A surface that sets aromatic rings beside charged side chains and exposed backbone poses a double problem: a partner must bury the hydrocarbon while compensating the polar groups for the water they lose. Here that surface belonged to a de novo NTF2, a synthetic protein, and the partner was a helical minibinder of 86 residues. All structures and binding changes came from a computational model that assessed predicted interfaces, and none was measured.

Target sequence: GSHMTQEEVRKIMEKLKKAFKQGNPEQIVSLLSPDVRVKVGNQEFSGSEEAEKMWRKLMKFVDRVEVRRVKVDENRVEIEVEFEVNGQRYSMEFHFEVENGKVRRVEIRISPTMKKLMKQILNYG

Starting binder sequence: MDFDELVDELAEEMIEELKEAAEEAIEERREEGEGEEEIEEVKKLLKKHIQKAKNWADFIKARGLSKEEAREMFKNSKNSGIRQLQ

The binder's second helix lay against target residues K60 to D63, V85 and N86, and Q120, I121 and Y124. Its third helix met target D63, E84 and N86. Each mutant was built from the working design, the best so far, and compared with it.

The first substitution was F to L at position 59, where the binder's ring rested against target F61, Q120, I121 and Y124. Under this change, predicted affinity went down. Leucine kept its hold on F61, I121 and Y124 but lost Q120, and some packing elsewhere disappeared. A smaller, branched side chain probably filled this aromatic surround less well than a flat ring.

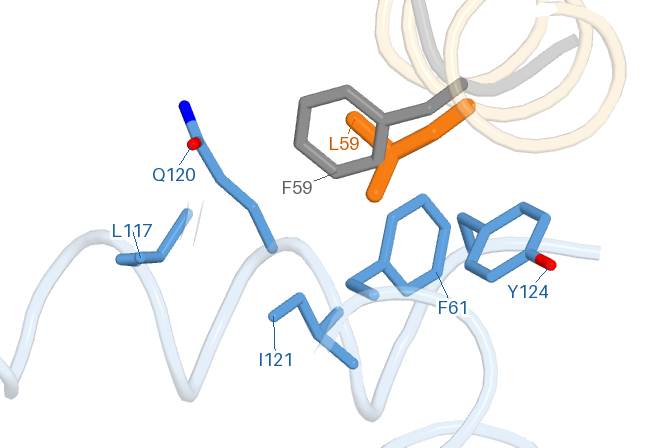
F to L at binder position 59 near target F61, Q120, I121 and Y124, with the old side chain gray, the new one orange and target residues blue. Here and below, any dashes link polar atoms that lie close in one sampled model; the text counts only contacts that most of the models share.

Next came R to K at position 63, where the binder's arginine lay against target Q120. Predicted affinity for this mutant went up, and it became the working design. Lysine touched Y124 as well as Q120, perhaps because its slim, flexible chain could settle against the tyrosine ring.

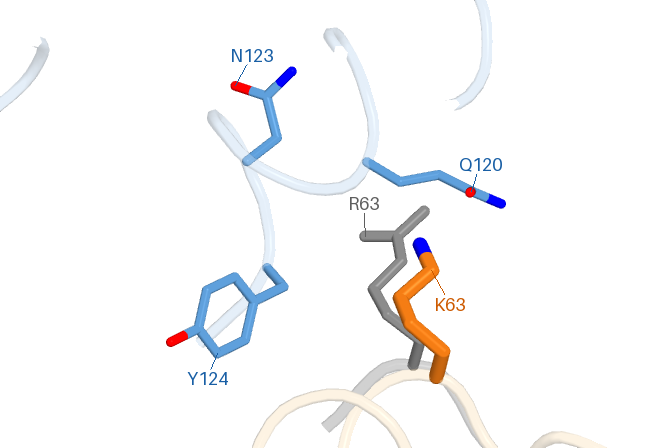
R to K at binder position 63, with target Q120, N123 and Y124.

F to Y at position 59 added a hydroxyl to the ring among target F61, Q120, I121 and Y124. The mutant was predicted to be a far worse binder than the working design, and no reliable complex emerged. The hydroxyl may have lacked either room or a hydrogen-bonding partner.

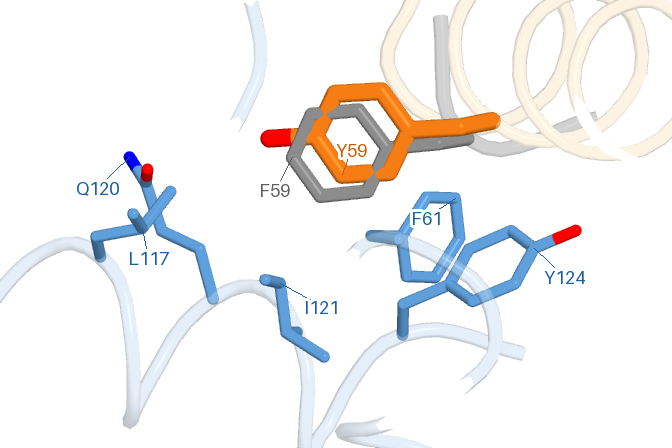
F to Y at binder position 59, with target F61, L117, Q120, I121 and Y124.

F to V at position 59 put a short, branched group among the same target residues. The model expected binding to fall steeply and could not place the binder with confidence. Together with leucine and tyrosine, this suggested that the site depended on a close match of shape as well as hydrophobicity.

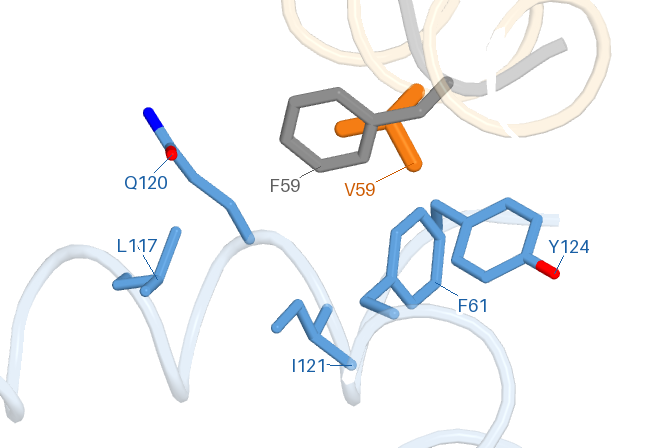
F to V at binder position 59, with target F61, L117, Q120, I121 and Y124.

M to E at position 73 altered a binder residue that leaned on target N86 and hydrogen-bonded to it through the backbone. The model indicated a greatly weakened interface, with no dependable arrangement of the chains. Glutamate has the same backbone groups, so the likelier trouble was a charge replacing methionine's nonpolar packing.

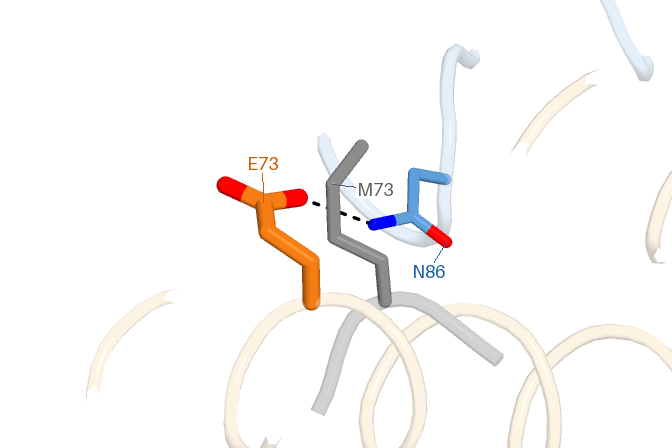
M to E at binder position 73, beside target N86.

M to D at position 73 placed a shorter acid at that same contact with target N86. As far as predicted binding went, it was strongly detrimental, and the binder's position was again uncertain. That both acids fared so poorly pointed to a shared cause, plausibly the carboxylate.

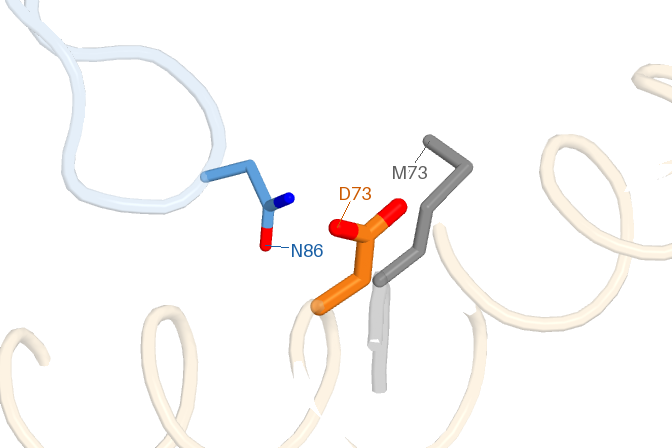
M to D at binder position 73, beside target N86.

R to K at position 83 changed the binder's half of a salt bridge with target E84. Under this substitution, computed affinity went down. Lysine kept the charge but made no lasting contact with the target. Arginine's longer reach and broad guanidinium group probably suited the carboxylate better.

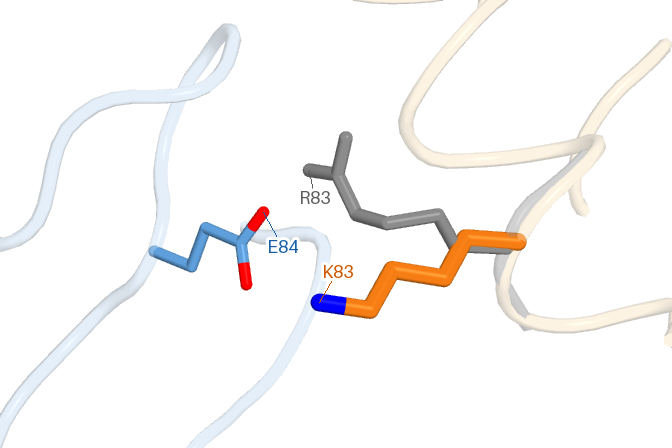
R to K at binder position 83, beside target E84.

One mutant combined W to Q at position 56, F to V at position 59 and N to H at position 76. The tryptophan had covered target F61, V85 and N86, the phenylalanine had sat among F61, Q120, I121 and Y124, and the asparagine had hydrogen-bonded to N86. Predicted affinity dropped sharply, and no trustworthy complex formed. Valine alone had done as much, so the other substitutions could not be judged.

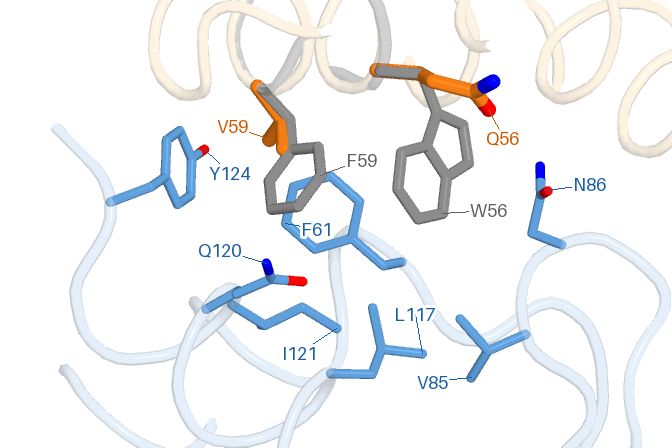
W to Q at binder position 56 and F to V at position 59, laid onto the earlier design's pose, with target F61, V85, N86, I121 and Y124.

R to M at position 83 removed the charge facing target E84. This mutant was modelled as a worse binder than the working design. Methionine, like lysine, found no stable contact, which supported the inference that the bridge needed arginine's geometry along with its charge.

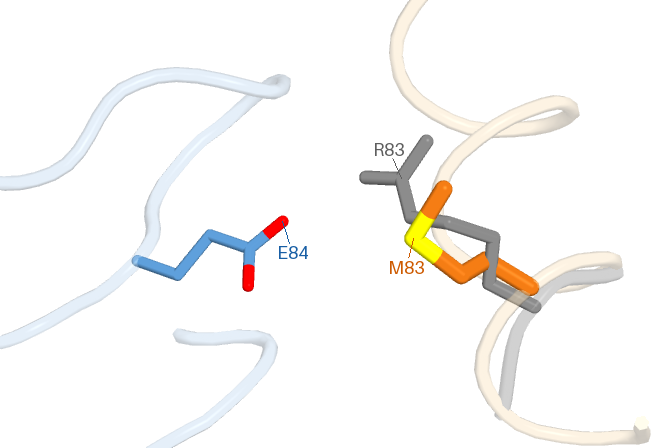
R to M at binder position 83, beside target E84.

N to E at position 76 replaced a binder amide that both touched and hydrogen-bonded to target N86. The model expected binding to fall a long way. Glutamate still touched N86, but the hydrogen bond was gone, and new links from binder K52 to target D63 and from binder S77 to N86 did not compensate. A longer side chain that can only accept hydrogen bonds was probably a poor partner here.

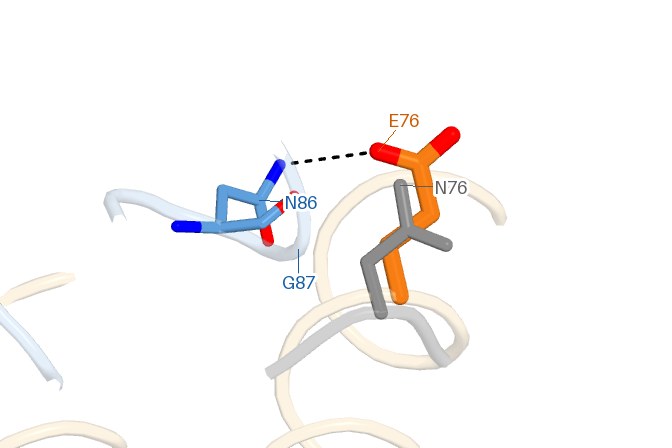
N to E at binder position 76, with target N86 and G87.

F to E at position 59, N to D at position 76 and S to M at position 80 came together. They affected the ring beside target F61 and Y124, the amide bonded to N86, and the hydroxyl bonded to D63 and E84. The model found the interface much weakened and offered no credible placement. Burying an acid and losing hydrogen-bond donors were both plausible causes, but could not be separated.

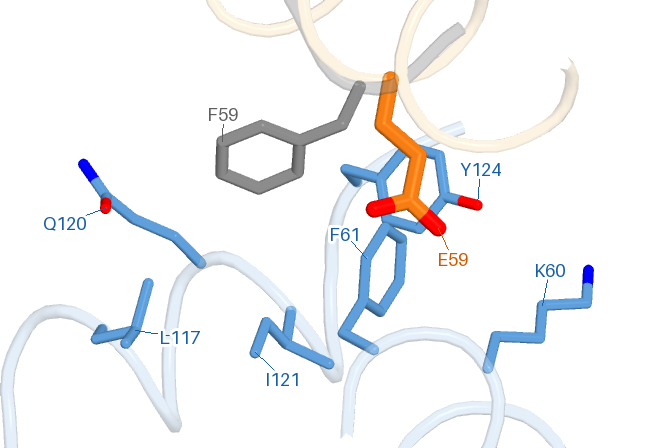
F to E at binder position 59, laid onto the earlier design's pose, with target F61, Q120, I121 and Y124.

Q to I at position 84 changed a binder residue resting on target R64. For predicted binding, the substitution was beneficial, and it entered the working design. Isoleucine lay against target D63 instead. Yet binder S80 lost its hydrogen bond to D63, binder K52 left target F61, and binder R83 approached the like charge of R64, so the contacts did not readily explain the gain.

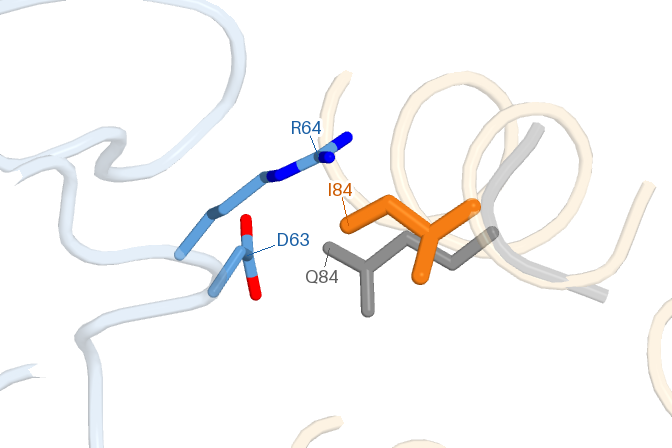
Q to I at binder position 84, with target D63 and R64.

Another mutant carried K to Y at position 52, F to L at position 74 and I to H at position 84. The lysine had touched target V62 and D63 and hydrogen-bonded to the V62 backbone, the phenylalanine had no regular target contact, and the isoleucine had touched D63. Under these substitutions, predicted affinity went up, and all three were carried forward. Tyrosine retained the lysine's contacts and added target K60, leucine stayed clear of the target, and histidine lay on R64 and hydrogen-bonded to target E84. Binder S80 regained its bond to D63, and binder R83 no longer crowded R64. Broader packing and better polar pairing may both have helped, though no single substitution could be credited.

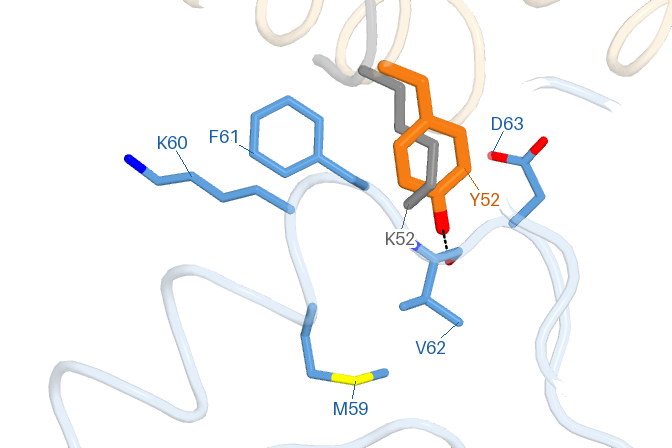
K to Y at binder position 52, with target K60, F61, V62 and D63.

F to M at position 59, M to R at position 73 and S to F at position 80 followed. The old residues had engaged, respectively, the target's F61 and Y124 patch, N86, and the acids D63 and E84. Predicted affinity went down markedly. Methionine missed Q120 and I121, arginine preserved the N86 contacts, and phenylalanine touched D63 without serine's hydrogen bonds. The salt bridge from binder R83 also vanished. The damage may have been spread across both helices.

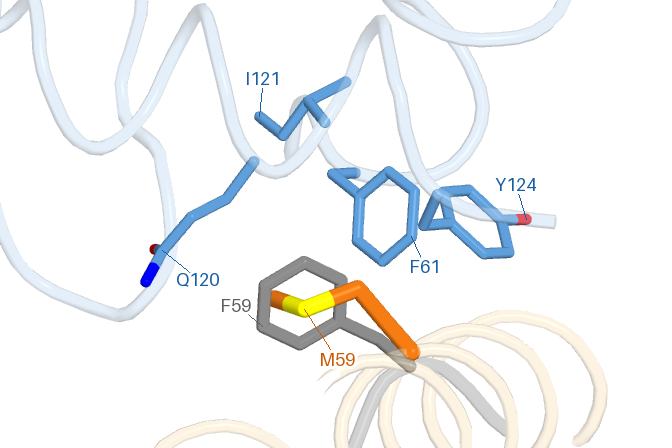
F to M at binder position 59, with target F61, Q120, I121 and Y124.

K to R at position 48 was joined by A to L at position 62 and K to F at position 63. Binder K48 by then had no persistent target contact, A62 grazed target Y124 and G125, and K63 lay on Q120 and Y124. The mutant was predicted to be a far worse binder, and it docked differently. Arginine made no stable contact, leucine met target V40, L58 and F61, and phenylalanine met V40, I108 and I110, with a backbone hydrogen bond to N42. The added hydrophobic bulk may have encouraged this other arrangement.

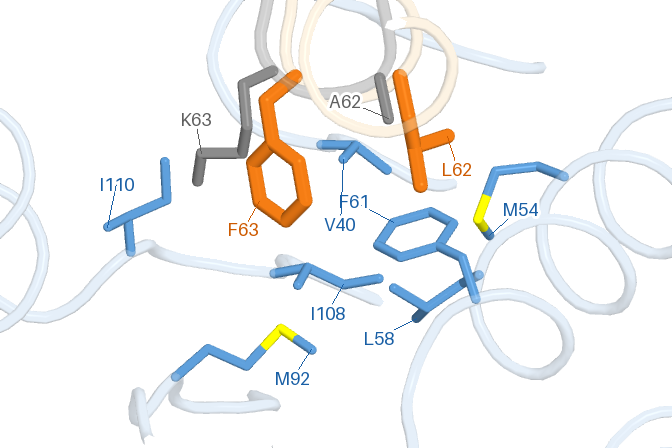
A to L at binder position 62 and K to F at position 63, the old binder laid onto the new pose, with target V40, L58, F61, I108 and I110.

W to H at position 56 exchanged the indole that spanned target F61, V85 and N86. The model expected binding to fall sharply and settled on no convincing complex. A smaller, more polar ring probably could not cover the same hydrophobic surface.

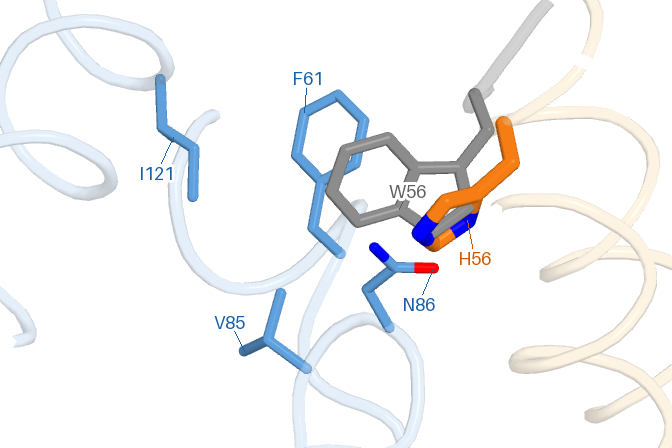
W to H at binder position 56, with target F61, V85, N86 and I121.

F to R at position 59, S to N at position 77 and R to M at position 83 were made together. The phenylalanine had occupied the target's F61 and Y124 patch, the serine had brushed N86, and the arginine had paired with E84. The model reported a severely weakened interface of uncertain geometry. Methionine at position 83 had been unfavorable alone, and a charge at position 59 probably added to the cost.

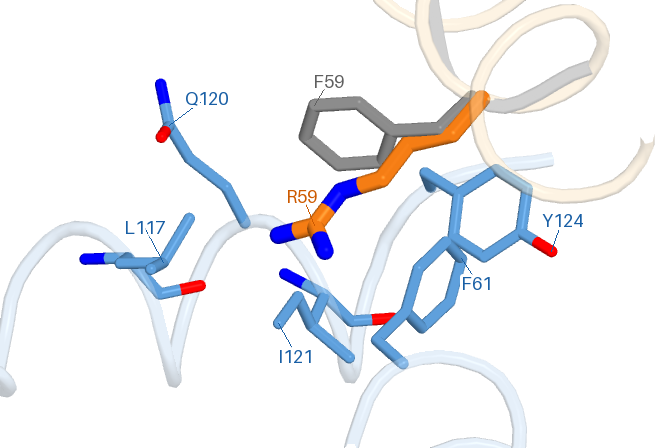
F to R at binder position 59, laid onto the earlier design's pose, with target F61, Q120, I121 and Y124.

K to L at position 48 concerned a lysine that had hydrogen-bonded to the backbone of target D63 in the starting design but no longer held a steady contact. As far as predicted binding went, the change was highly detrimental. Leucine made no lasting contact either, leaving the result unexplained, although a longer-range attraction to D63 may have been lost.

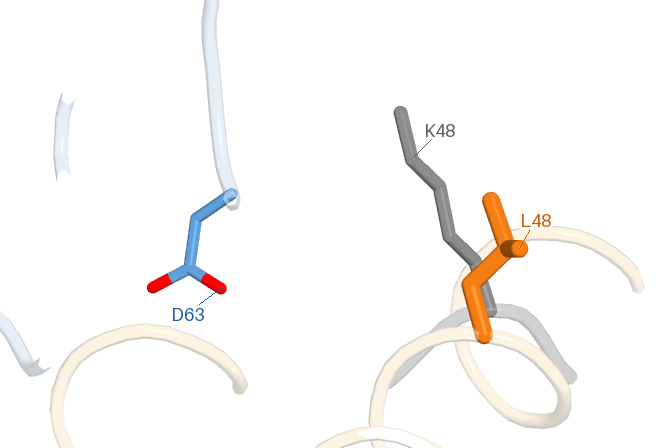
K to L at binder position 48, near target D63.

N to S at position 55 shortened a binder residue that hydrogen-bonded to the backbone of target K60 and touched F61. Under this substitution, predicted affinity went down steeply. Serine touched K60 and F61 but lacked the hydrogen bond, presumably for want of reach, and binder K63 lost contact with target Y124.

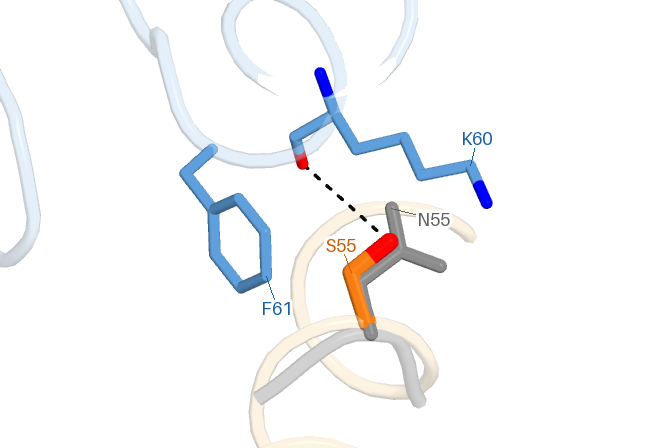
N to S at binder position 55, with target K60 and F61.

The best design overall thus differed from the start by K to Y at position 52, R to K at position 63, F to L at position 74 and Q to H at position 84. Its interface was modelled with confidence, and it was predicted to bind far better than the starting design.

Final binder sequence: MDFDELVDELAEEMIEELKEAAEEAIEERREEGEGEEEIEEVKKLLKKHIQYAKNWADFIKAKGLSKEEAREMLKNSKNSGIRHLQ

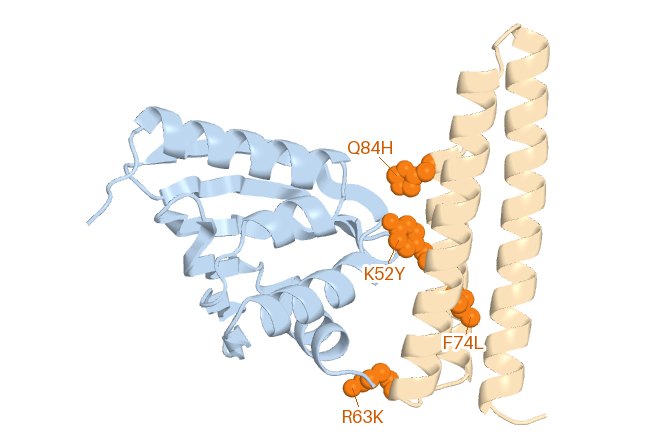
The whole final complex, with the target pale blue, the binder pale orange and side chains that differ from the start as orange spheres.

For this target, the predictions favored a closely fitted aromatic center: binder W56 over target F61, V85 and N86, and binder F59 among target F61, Q120, I121 and Y124, with binder K63 alongside. Around it they favored polar groups of the right reach, with binder N55 bonding to the backbone of target K60, binder N76 to target N86, and binder R83 to target E84. Methionine suited position 73, and lysine was preferred to leucine at position 48 for unclear reasons. Binder Y52, H84 and S80 fitted the target's polar edge, though their support came only from combined substitutions. The changes to avoid were smaller or more polar residues at positions 56 and 59, acids at positions 73 and 76, a shorter side chain at position 55 and, less certainly, hydrophobic bulk at positions 62, 63 and 80.